# Fitting a minibinder to a Planctomycetota response regulator

The binder covers a mixed surface on its target, a putative response regulator protein from Planctomycetota: a largely hydrophobic helical face, a neighbouring proline-containing stretch, and loops bearing acidic side chains. Against it lie the four strands and the terminal loop of a 79-residue minibinder. All structures and binding outcomes here are computed predictions, and none has been measured.

Target sequence: MVIDVPETMYAAGSEKPEAILVAEDEYAVREIMEKLLENKGYKVISAVDGEDAVNKFEGHKGCIDMLLFDVMMPGMNGRNAYDRIKKIKPDIKTLFMGGYSENILTNKDLQDGRVYFLQKPIIPDKLFHKVSEILST

Starting binder: SREPFIRAALRYIARRRRGVYAELISAYPLDDKGREFLLLIFRVTDRRGRVEWFVFLVDVNRRRVKPLGHYANGGRVRQ

Here is the predicted structure of the unmutated complex.
């Protein structure tokens, strides 16, 4: 038997759940982020680093509503991954996660209105409010 | 009650940090496939005002408190 989350259990205003691509290199943090967001009714695609995030975005092209990327990841960092994904989907909404000194937003990013930053540690209620805000624009 | 889990987390912090003030910032309930969890986040401040964050996952049914890591000065701190 397959089924079935009732429609009302998904993110508000959508027949299908809004999809978030999460990139985080630390396993325990990635698992918790996935569980938190899924409990709120979002579909989550998880990536272990920036290159994996780009690959998964390409594999789910058109089905990802926002990015949720750790700034600092080994190899390809979150900003580099975002820059590559932006070339594929220029209007992609993005929430970066990082420490106090890792806020990478430029003045151009702020003017664009599609890129946001959330300071670690990620407090669940603040995460949910920010994600909801971003997706409702 | 959540108090035993909070006390266990505070004891963990105390064994690893001396002369600090620990404040519980978040105690967020999670349901994962019918199992109850609690995510605890503490802000820990030393006498010089330096801040670290300690994160714990509580398995409520098994009464286990598992540290997930902690963060300082804008980044992860390896344990």
């Amino acid at each position: 038997m397959v089924i079935d989350v009732p429609e009302t259990m998904y993110a508000a205003g959508s027949e299908k759940p809004e999809a978030i691509l999460v990139a985080e290199d630390e396993y325990a943090v990635r698992e918790i982020m996935e569980k938190l967001l899924e409990n709120k009714g979002y579909k989550v695609i998880s990536a272990v680093d920036g290159e994996d995030a780009v690959n998964k975005f390409e594999g789910h092209k058109g089905c990802i509503d926002m990015l949720l990327f750790d700034v600092m990841m080994p190899g390809m960092n979150g900003r580099n991954a975002y820059d590559r994904i932006k070339k594929i989907k220029p209007d992609i909404k993005t929430l970066f996660m990082g420490g106090y000194s890792e806020n990478i937003l430029t003045n151009k990013d702020l003017q664009d209105g599609r890129v946001y930053f959330l300071q670690k540690p990620i407090i669940p209620d603040k995460l949910f409010h920010k994600v909801s805000e971003i997706l409702s624009t | 009650s959540r108090e035993p889990f909070i006390r266990a987390a505070l004891r963990y912090i105390a064994r690893r940090r001396r002369g600090v003030y620990a404040e519980l910032i978040s105690a967020y309930p999670l349901d994962d496939k019918g199992r109850e969890f609690l995510l605890l986040i503490f802000r820990v401040t030393d006498r010089r005002g330096r801040v670290e964050w300690f994160v714990f996952l509580v398995d409520v049914n098994r009464r286990r408190v598992k540290p997930l890591g902690h963060y300082a000065n804008g980044g992860r701190v390896r344990q």

Each mutant is built from and compared with the current lead, initially the starting binder. Target residues are always labelled as such; all other residues, and all mutations, belong to the binder.

## The sheet and its adjoining loop

In what direction, if any, would Y71F move predicted binding? Downward. Y71, on the fourth strand, rests against target K120 and P121, whereas phenylalanine only grazes the proline. Removing the hydroxyl seems to cost the ring its seating in this setting, and the tyrosine stays.

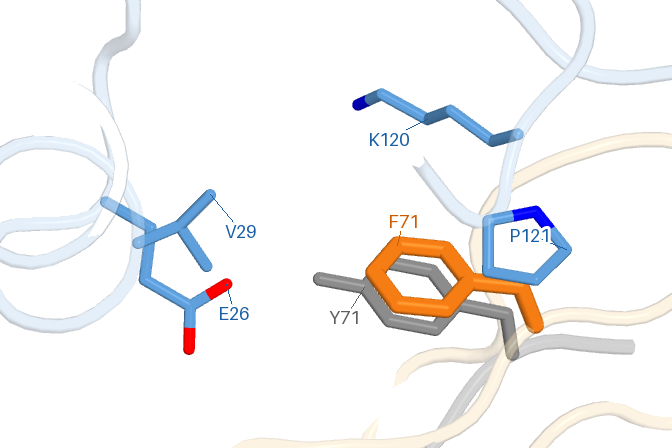
Y71F is shown with the old side chain in gray, the new one in orange, and target E26, V29, K120 and P121 in blue. The close-ups each come from a single predicted structure, whose polar contacts are dashed; the text goes by what most predictions agree on, which may be fewer bonds.

Is I41T expected to improve, impair or maintain binding? It likely improves it greatly. On the second strand, isoleucine touches target P121 and I123, while threonine keeps only the latter. Elsewhere, L30 gains contact with target K35 and N39, and L68 with target A28. A somewhat smaller side chain that still reaches the surface may let the sheet settle better. I41T is carried forward.

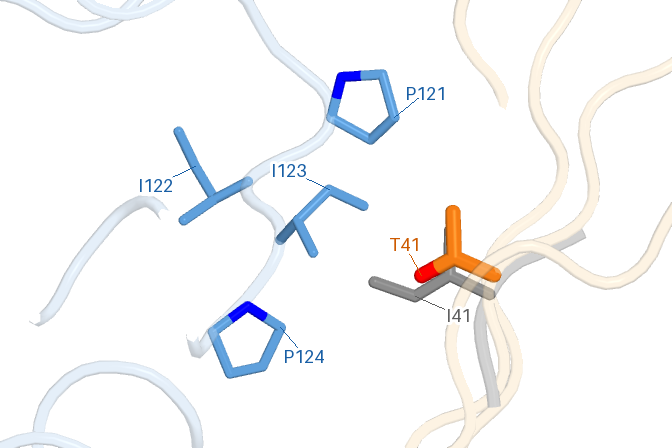
I41T appears beside target P121, I122, I123 and P124.

Will the target be bound less tightly after G75K? No, about equally tightly, by prediction. The loop glycine skims target G99 and E102, and lysine similarly skims target S101 and E102, forming no salt bridge. R76 loses contact with target E26 but also escapes the like charge of target K120, changes that may offset each other. The current lead stands.

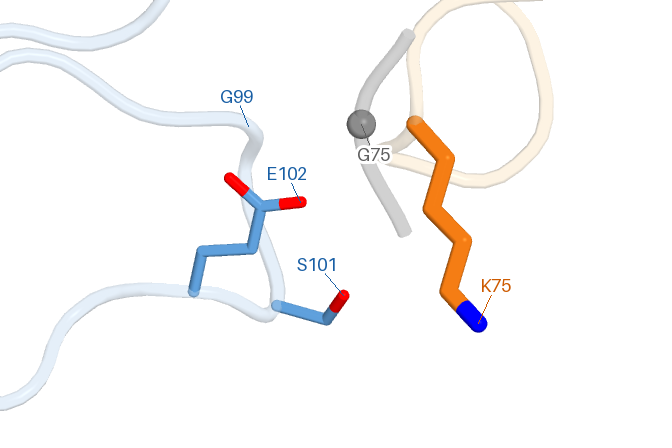
G75K is drawn with target G99, S101 and E102.

In the computational model, does G69E tighten or loosen the complex? It tightens it. Glycine offers no steady contact from this fourth-strand position, but glutamate lies against target V29 and forms a salt bridge with target K120. Y71 also gains a hydrogen bond to that lysine, G74 a backbone hydrogen bond with target Y100, and R76 a salt bridge with target D70. Filling the gap plausibly steadies the whole region. G69E joins the current lead.

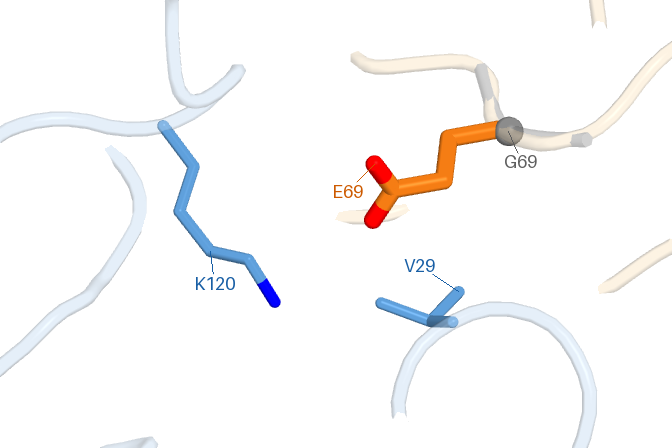
G69E is shown with target V29 and K120.

If the current lead acquires V77I, which way would computed binding move? Probably nowhere. Neither valine nor isoleucine engages the target steadily from this loop position, so the extra carbon presumably has nothing to cover. Neighbouring R76 stops resting on target E26, at no evident cost. Valine is retained.

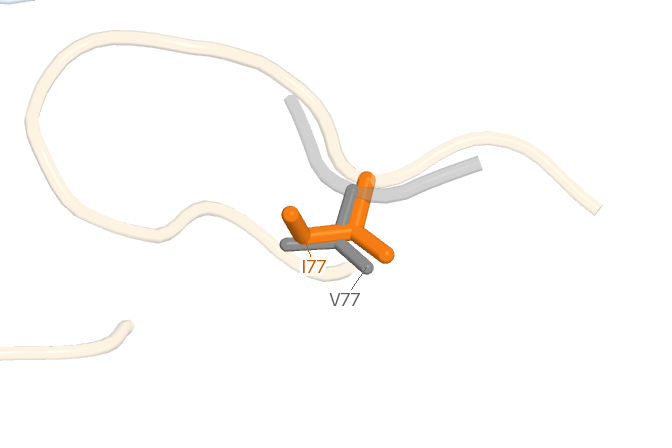
V77I is shown with no target residue close enough to draw.

## The first strand and the target helix

Is D32G positive, negative or null for predicted affinity? Negative, most likely. D32 lies alongside target K35 and pairs with its positive charge, while glycine makes no lasting contact. Farther away, G74 loses its backbone bond with target Y100, and R76 its packing against target E26. The missing salt bridge is the simplest explanation, though glycine may also loosen the strand. Aspartate stays.

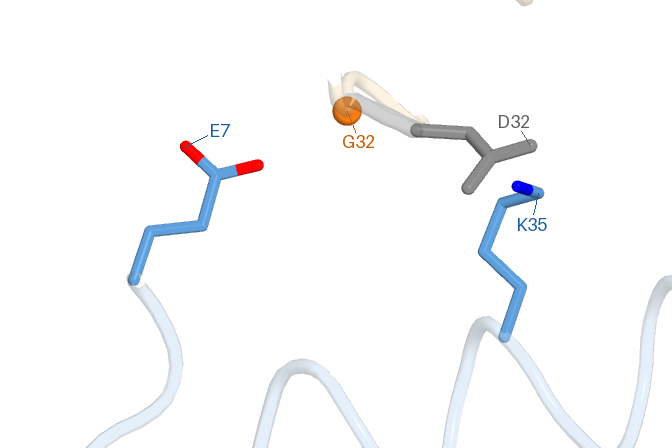
D32G appears with target E7 and K35.

In what direction, if any, would D31Y move modelled binding? In neither; it stays about level. Both residues hydrogen-bond to target N39 through the binder's backbone, which probably explains why such different side chains serve equally well. The mutation is not kept.

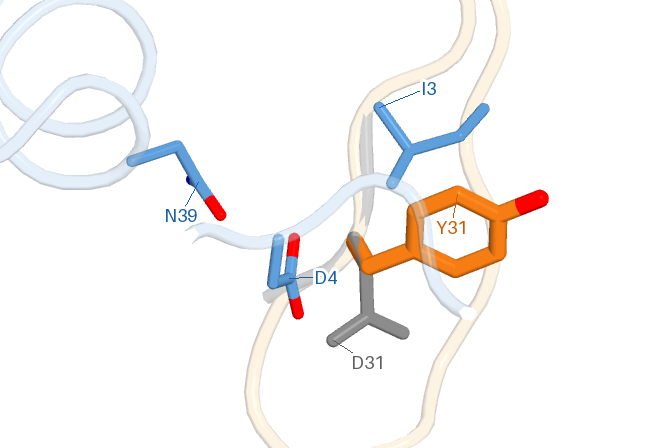
D31Y is drawn near target I3, D4 and N39.

## The fourth strand, the loop and the acidic patch

Would E69D improve, impair or maintain predicted binding? It likely maintains it. The shorter aspartate still meets target V29 but gives up the salt bridge to target K120, and R76 loses one to target E26. This suggests that occupying the space beside the valine matters more than reaching the lysine. The current lead keeps E69.

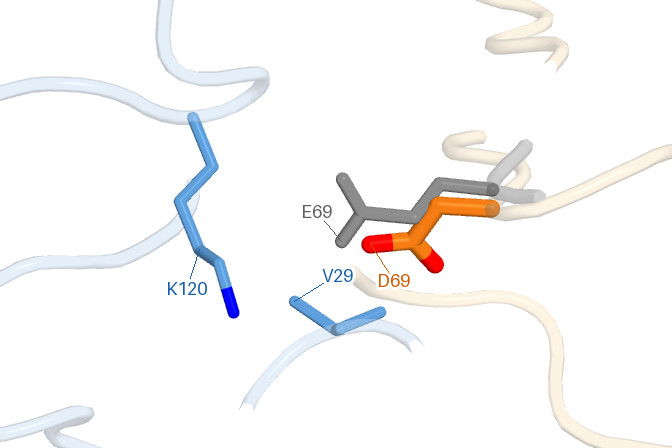
E69D is shown beside target V29 and K120.

Will the target be held less tightly after R76K? No, the predicted hold is about the same. Arginine forms salt bridges with target E24, D25, E26 and D70, although it sits near the like charge of target K120. Lysine keeps only the bridge to target E26. Y71 also loses its hydrogen bond, and E69 comes near that same acid. Apparently a positive charge at this patch can suffice without the full network. R76 remains.

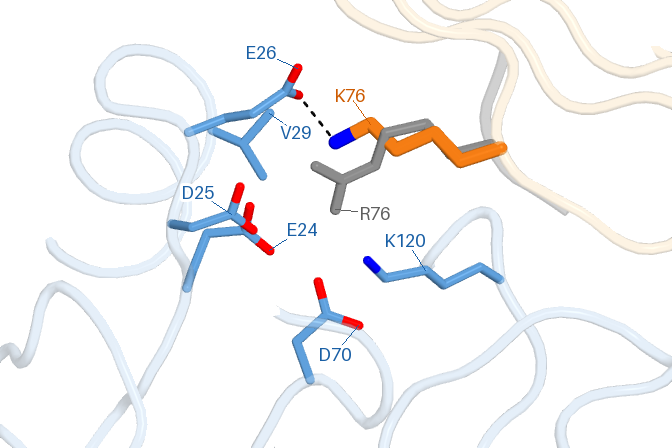
R76K appears among target E24, D25, E26, V29, D70 and K120.

In the model, does Y71F + G75K tighten or loosen the complex? It tightens it. F71 gives up the hydrogen bond to target K120 but stays seated against that residue and target P121. K75 leans on target E102, which glycine hardly reaches, and G74 adds a backbone bond with target S101, although E69 nears the like charge of target E24.

Neither mutation helps alone in the earlier designs, which lack E69, so the gain may reflect their pairing or the changed surroundings. Both are carried forward.

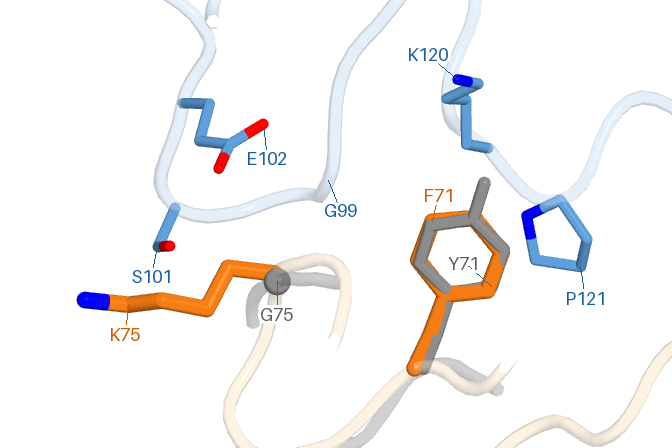
Y71F + G75K is drawn with target G99, S101, E102, K120 and P121.

Supposing the current lead acquires R76I, which way would predicted binding move? Sharply downward, most likely. Arginine's salt bridges to target E24, D25 and D70 vanish, and isoleucine finds no steady partner. The binder shifts: H70 meets target E26 and F71 meets target V29 and I32, while L39 and L68 lose contacts on the helix. Since lysine is tolerated here, the lost charge is the probable cause. The mutant is set aside.

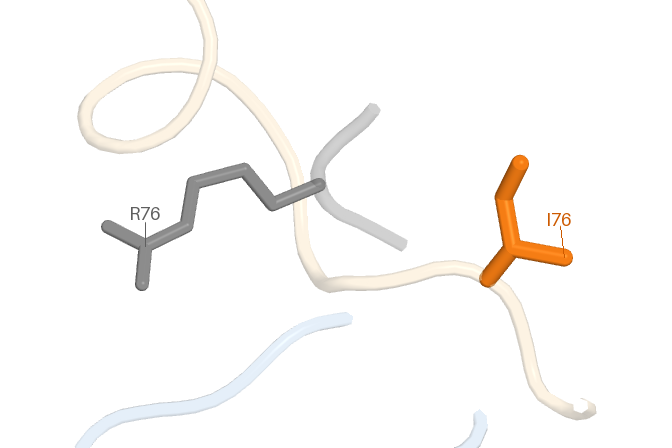
R76I is shown with the old binder laid onto the new pose and no target residue near enough to draw.

Does K75Y rate as positive, negative or null for computed affinity? Null, most likely. Tyrosine preserves the contact with target E102 and extends to target S101, while a backbone hydrogen bond to that serine passes from G74 to N73. Position 75 therefore seems not to require a charge. Lysine stays.

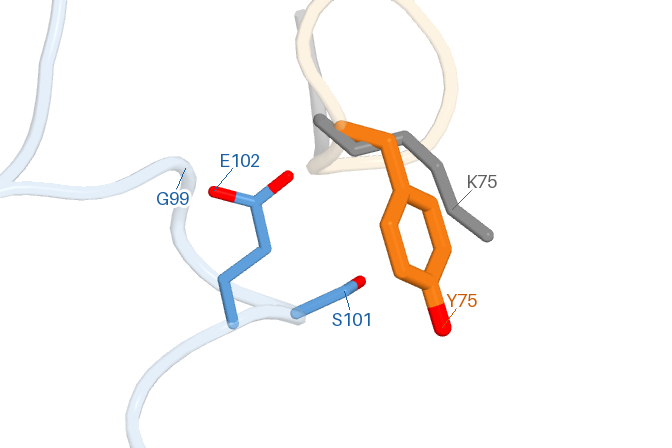
K75Y appears beside target G99, S101 and E102.

In what direction, if any, would T41S + R78W move predicted binding? Downward. In the current lead, T41 touches target P121 and I123; serine merely brushes the latter. R78 forms salt bridges with target D25 and E26 and hydrogen-bonds to the backbone of target M72, whereas tryptophan only lies against the aspartate. Lost packing, lost charge pairing or both could be responsible, and neither mutation is kept.

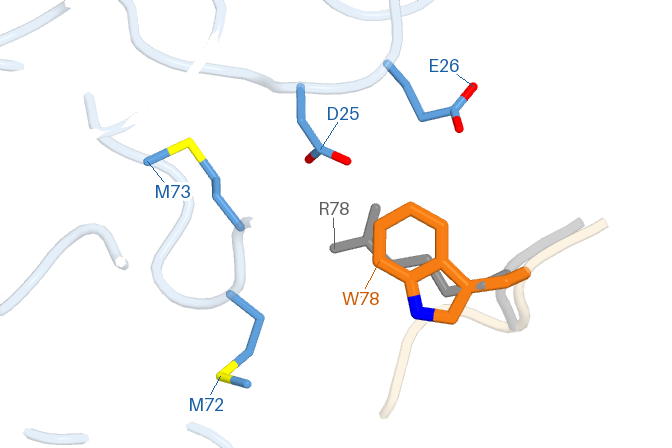
R78W is drawn with target D25, E26, M72 and M73.

Should F71L be expected to improve, impair or maintain binding? It likely maintains it. Leucine covers target K120 and P121 as phenylalanine does, suggesting that hydrophobic bulk serves without an aromatic ring. L39 and E69 lose their contacts with target I32 and V29 respectively, while E69 moves clear of target E24. The current lead retains F71.

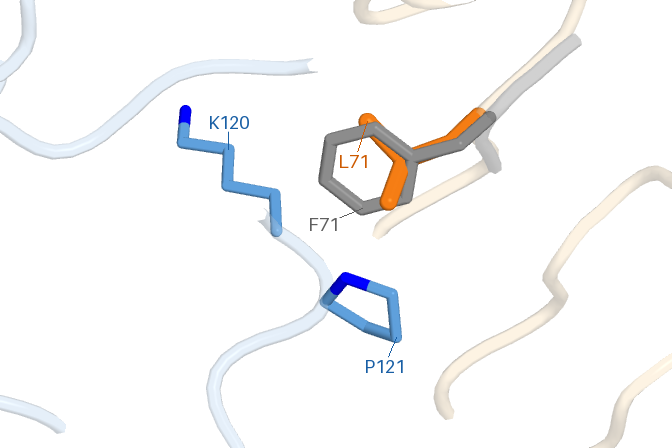
F71L is shown next to target K120 and P121.

Will the target be bound less tightly after F71D? Yes, far less tightly in the model. Aspartate makes no steady contact, even with target K120 available as a charge partner. L68 also leaves target A28 and V29, and G74 loses its backbone bond with target Y100. A short, charged group is presumably a poor cover for the proline ring and the lysine's hydrocarbon stem. Phenylalanine stays.

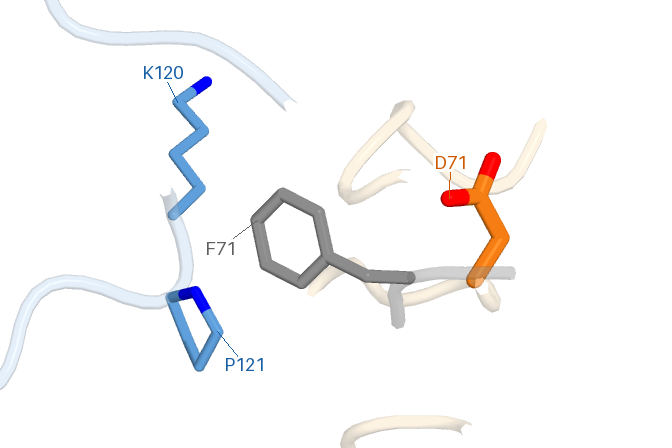
F71D appears with target K120 and P121.

Does G74N + R76I tighten or loosen the modelled complex? It loosens it greatly. The backbone bonds from G74 to target Y100 and S101 give way to a hydrogen bond from asparagine to the backbone of target G99. Position 76 loses its salt bridges, and the binder shifts much as with R76I alone. That mutation is already very damaging by itself, so the effect of G74N cannot be judged. Both are dropped.

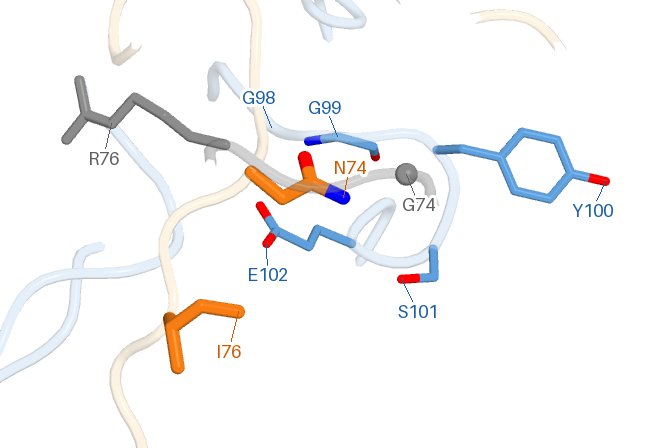
G74N + R76I is shown near target G98, G99, Y100, S101 and E102, with the old binder laid onto the new pose.

## From the loop across the sheet

Were the current lead to acquire L30E + G74W, which way would predicted binding move? Steeply downward, most likely. L30 normally nestles against target K35 and L36, and G74 bonds to the target's loop. The mutant cannot be placed reliably, so no new contacts explain the result. A charge beside a hydrophobic patch or a bulky ring replacing glycine could each be disruptive. The current lead is unchanged.

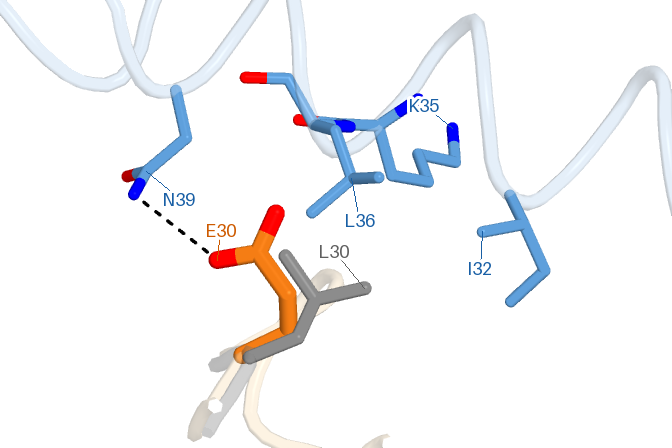
L30E is drawn with target I32, K35, L36 and N39.

Is D32Y + G74R positive, negative or null for predicted affinity? Strongly negative, most likely. Tyrosine still touches target K35 but trades the salt bridge for a hydrogen bond to target E38. Arginine loses glycine's backbone bonds and only skims target S101. Although Y28 gains contact with target D125, L39 parts from target I32 and E69 loses its salt bridge. Both mutations remove polar anchors, so either may contribute, and neither is adopted.

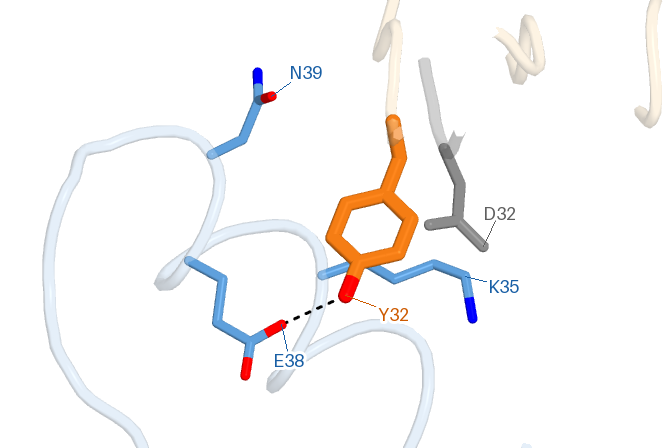
D32Y appears beside target K35, E38 and N39.

In what direction, if any, would W53Y move computed binding? It stays roughly put. Tryptophan and tyrosine both rest on target P121 from the third strand, so the smaller ring appears to cover the proline adequately. W53 is retained.

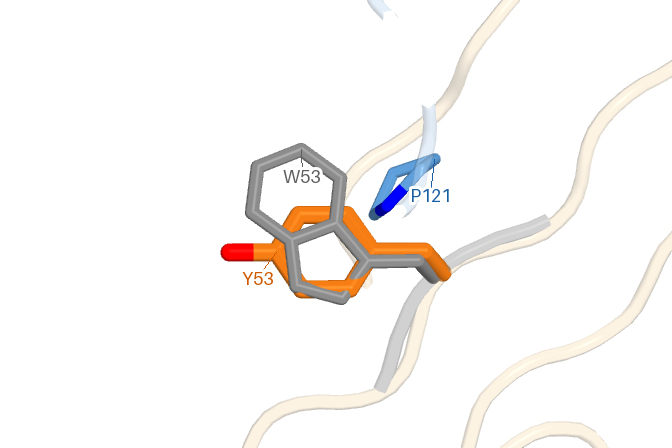
W53Y is shown with target P121.

## The whole interface

The best design carries I41T + G69E + Y71F + G75K. Its interface is modelled with confidence, and it is predicted to bind far better than the starting binder.

Final binder: SREPFIRAALRYIARRRRGVYAELISAYPLDDKGREFLLLTFRVTDRRGRVEWFVFLVDVNRRRVKPLEHFANGKRVRQ

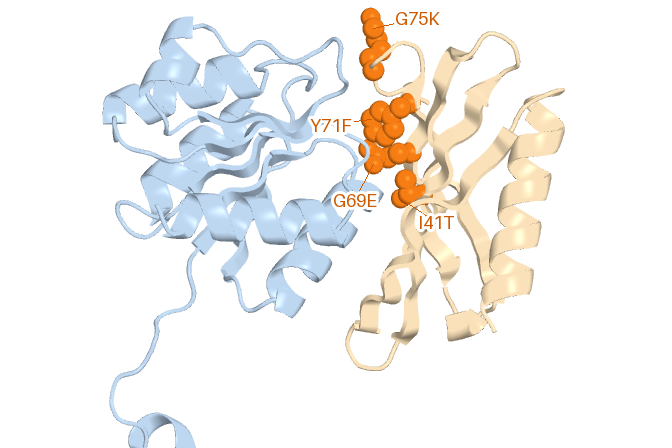
The final complex shows the target in pale blue and the binder in pale orange, with side chains that differ from the start as orange spheres.

The predictions favor a sheet that covers the target's hydrophobic face. Y28, L30, L39, L57 and L68 supply much of that cover, though none is mutated alone. Around target P121 and I123, they favor threonine over isoleucine at 41, an aromatic ring at 53, and phenylalanine or leucine at 71.

Around this core, they favor aspartate at 32 facing target K35, glutamate or aspartate at 69 reaching target V29, and a positive charge at 76 for the acidic patch. Glycine at 74 and arginine at 78 look worth preserving, although that evidence comes only from paired mutations. Positions 31, 75 and 77 tolerate the substitutions tried.

The predictions argue against aspartate at 71, glycine at 32 and a hydrophobic replacement for the charge at 76, and they suggest caution with bulky residues at 74, where the binder's backbone meets the target's loop.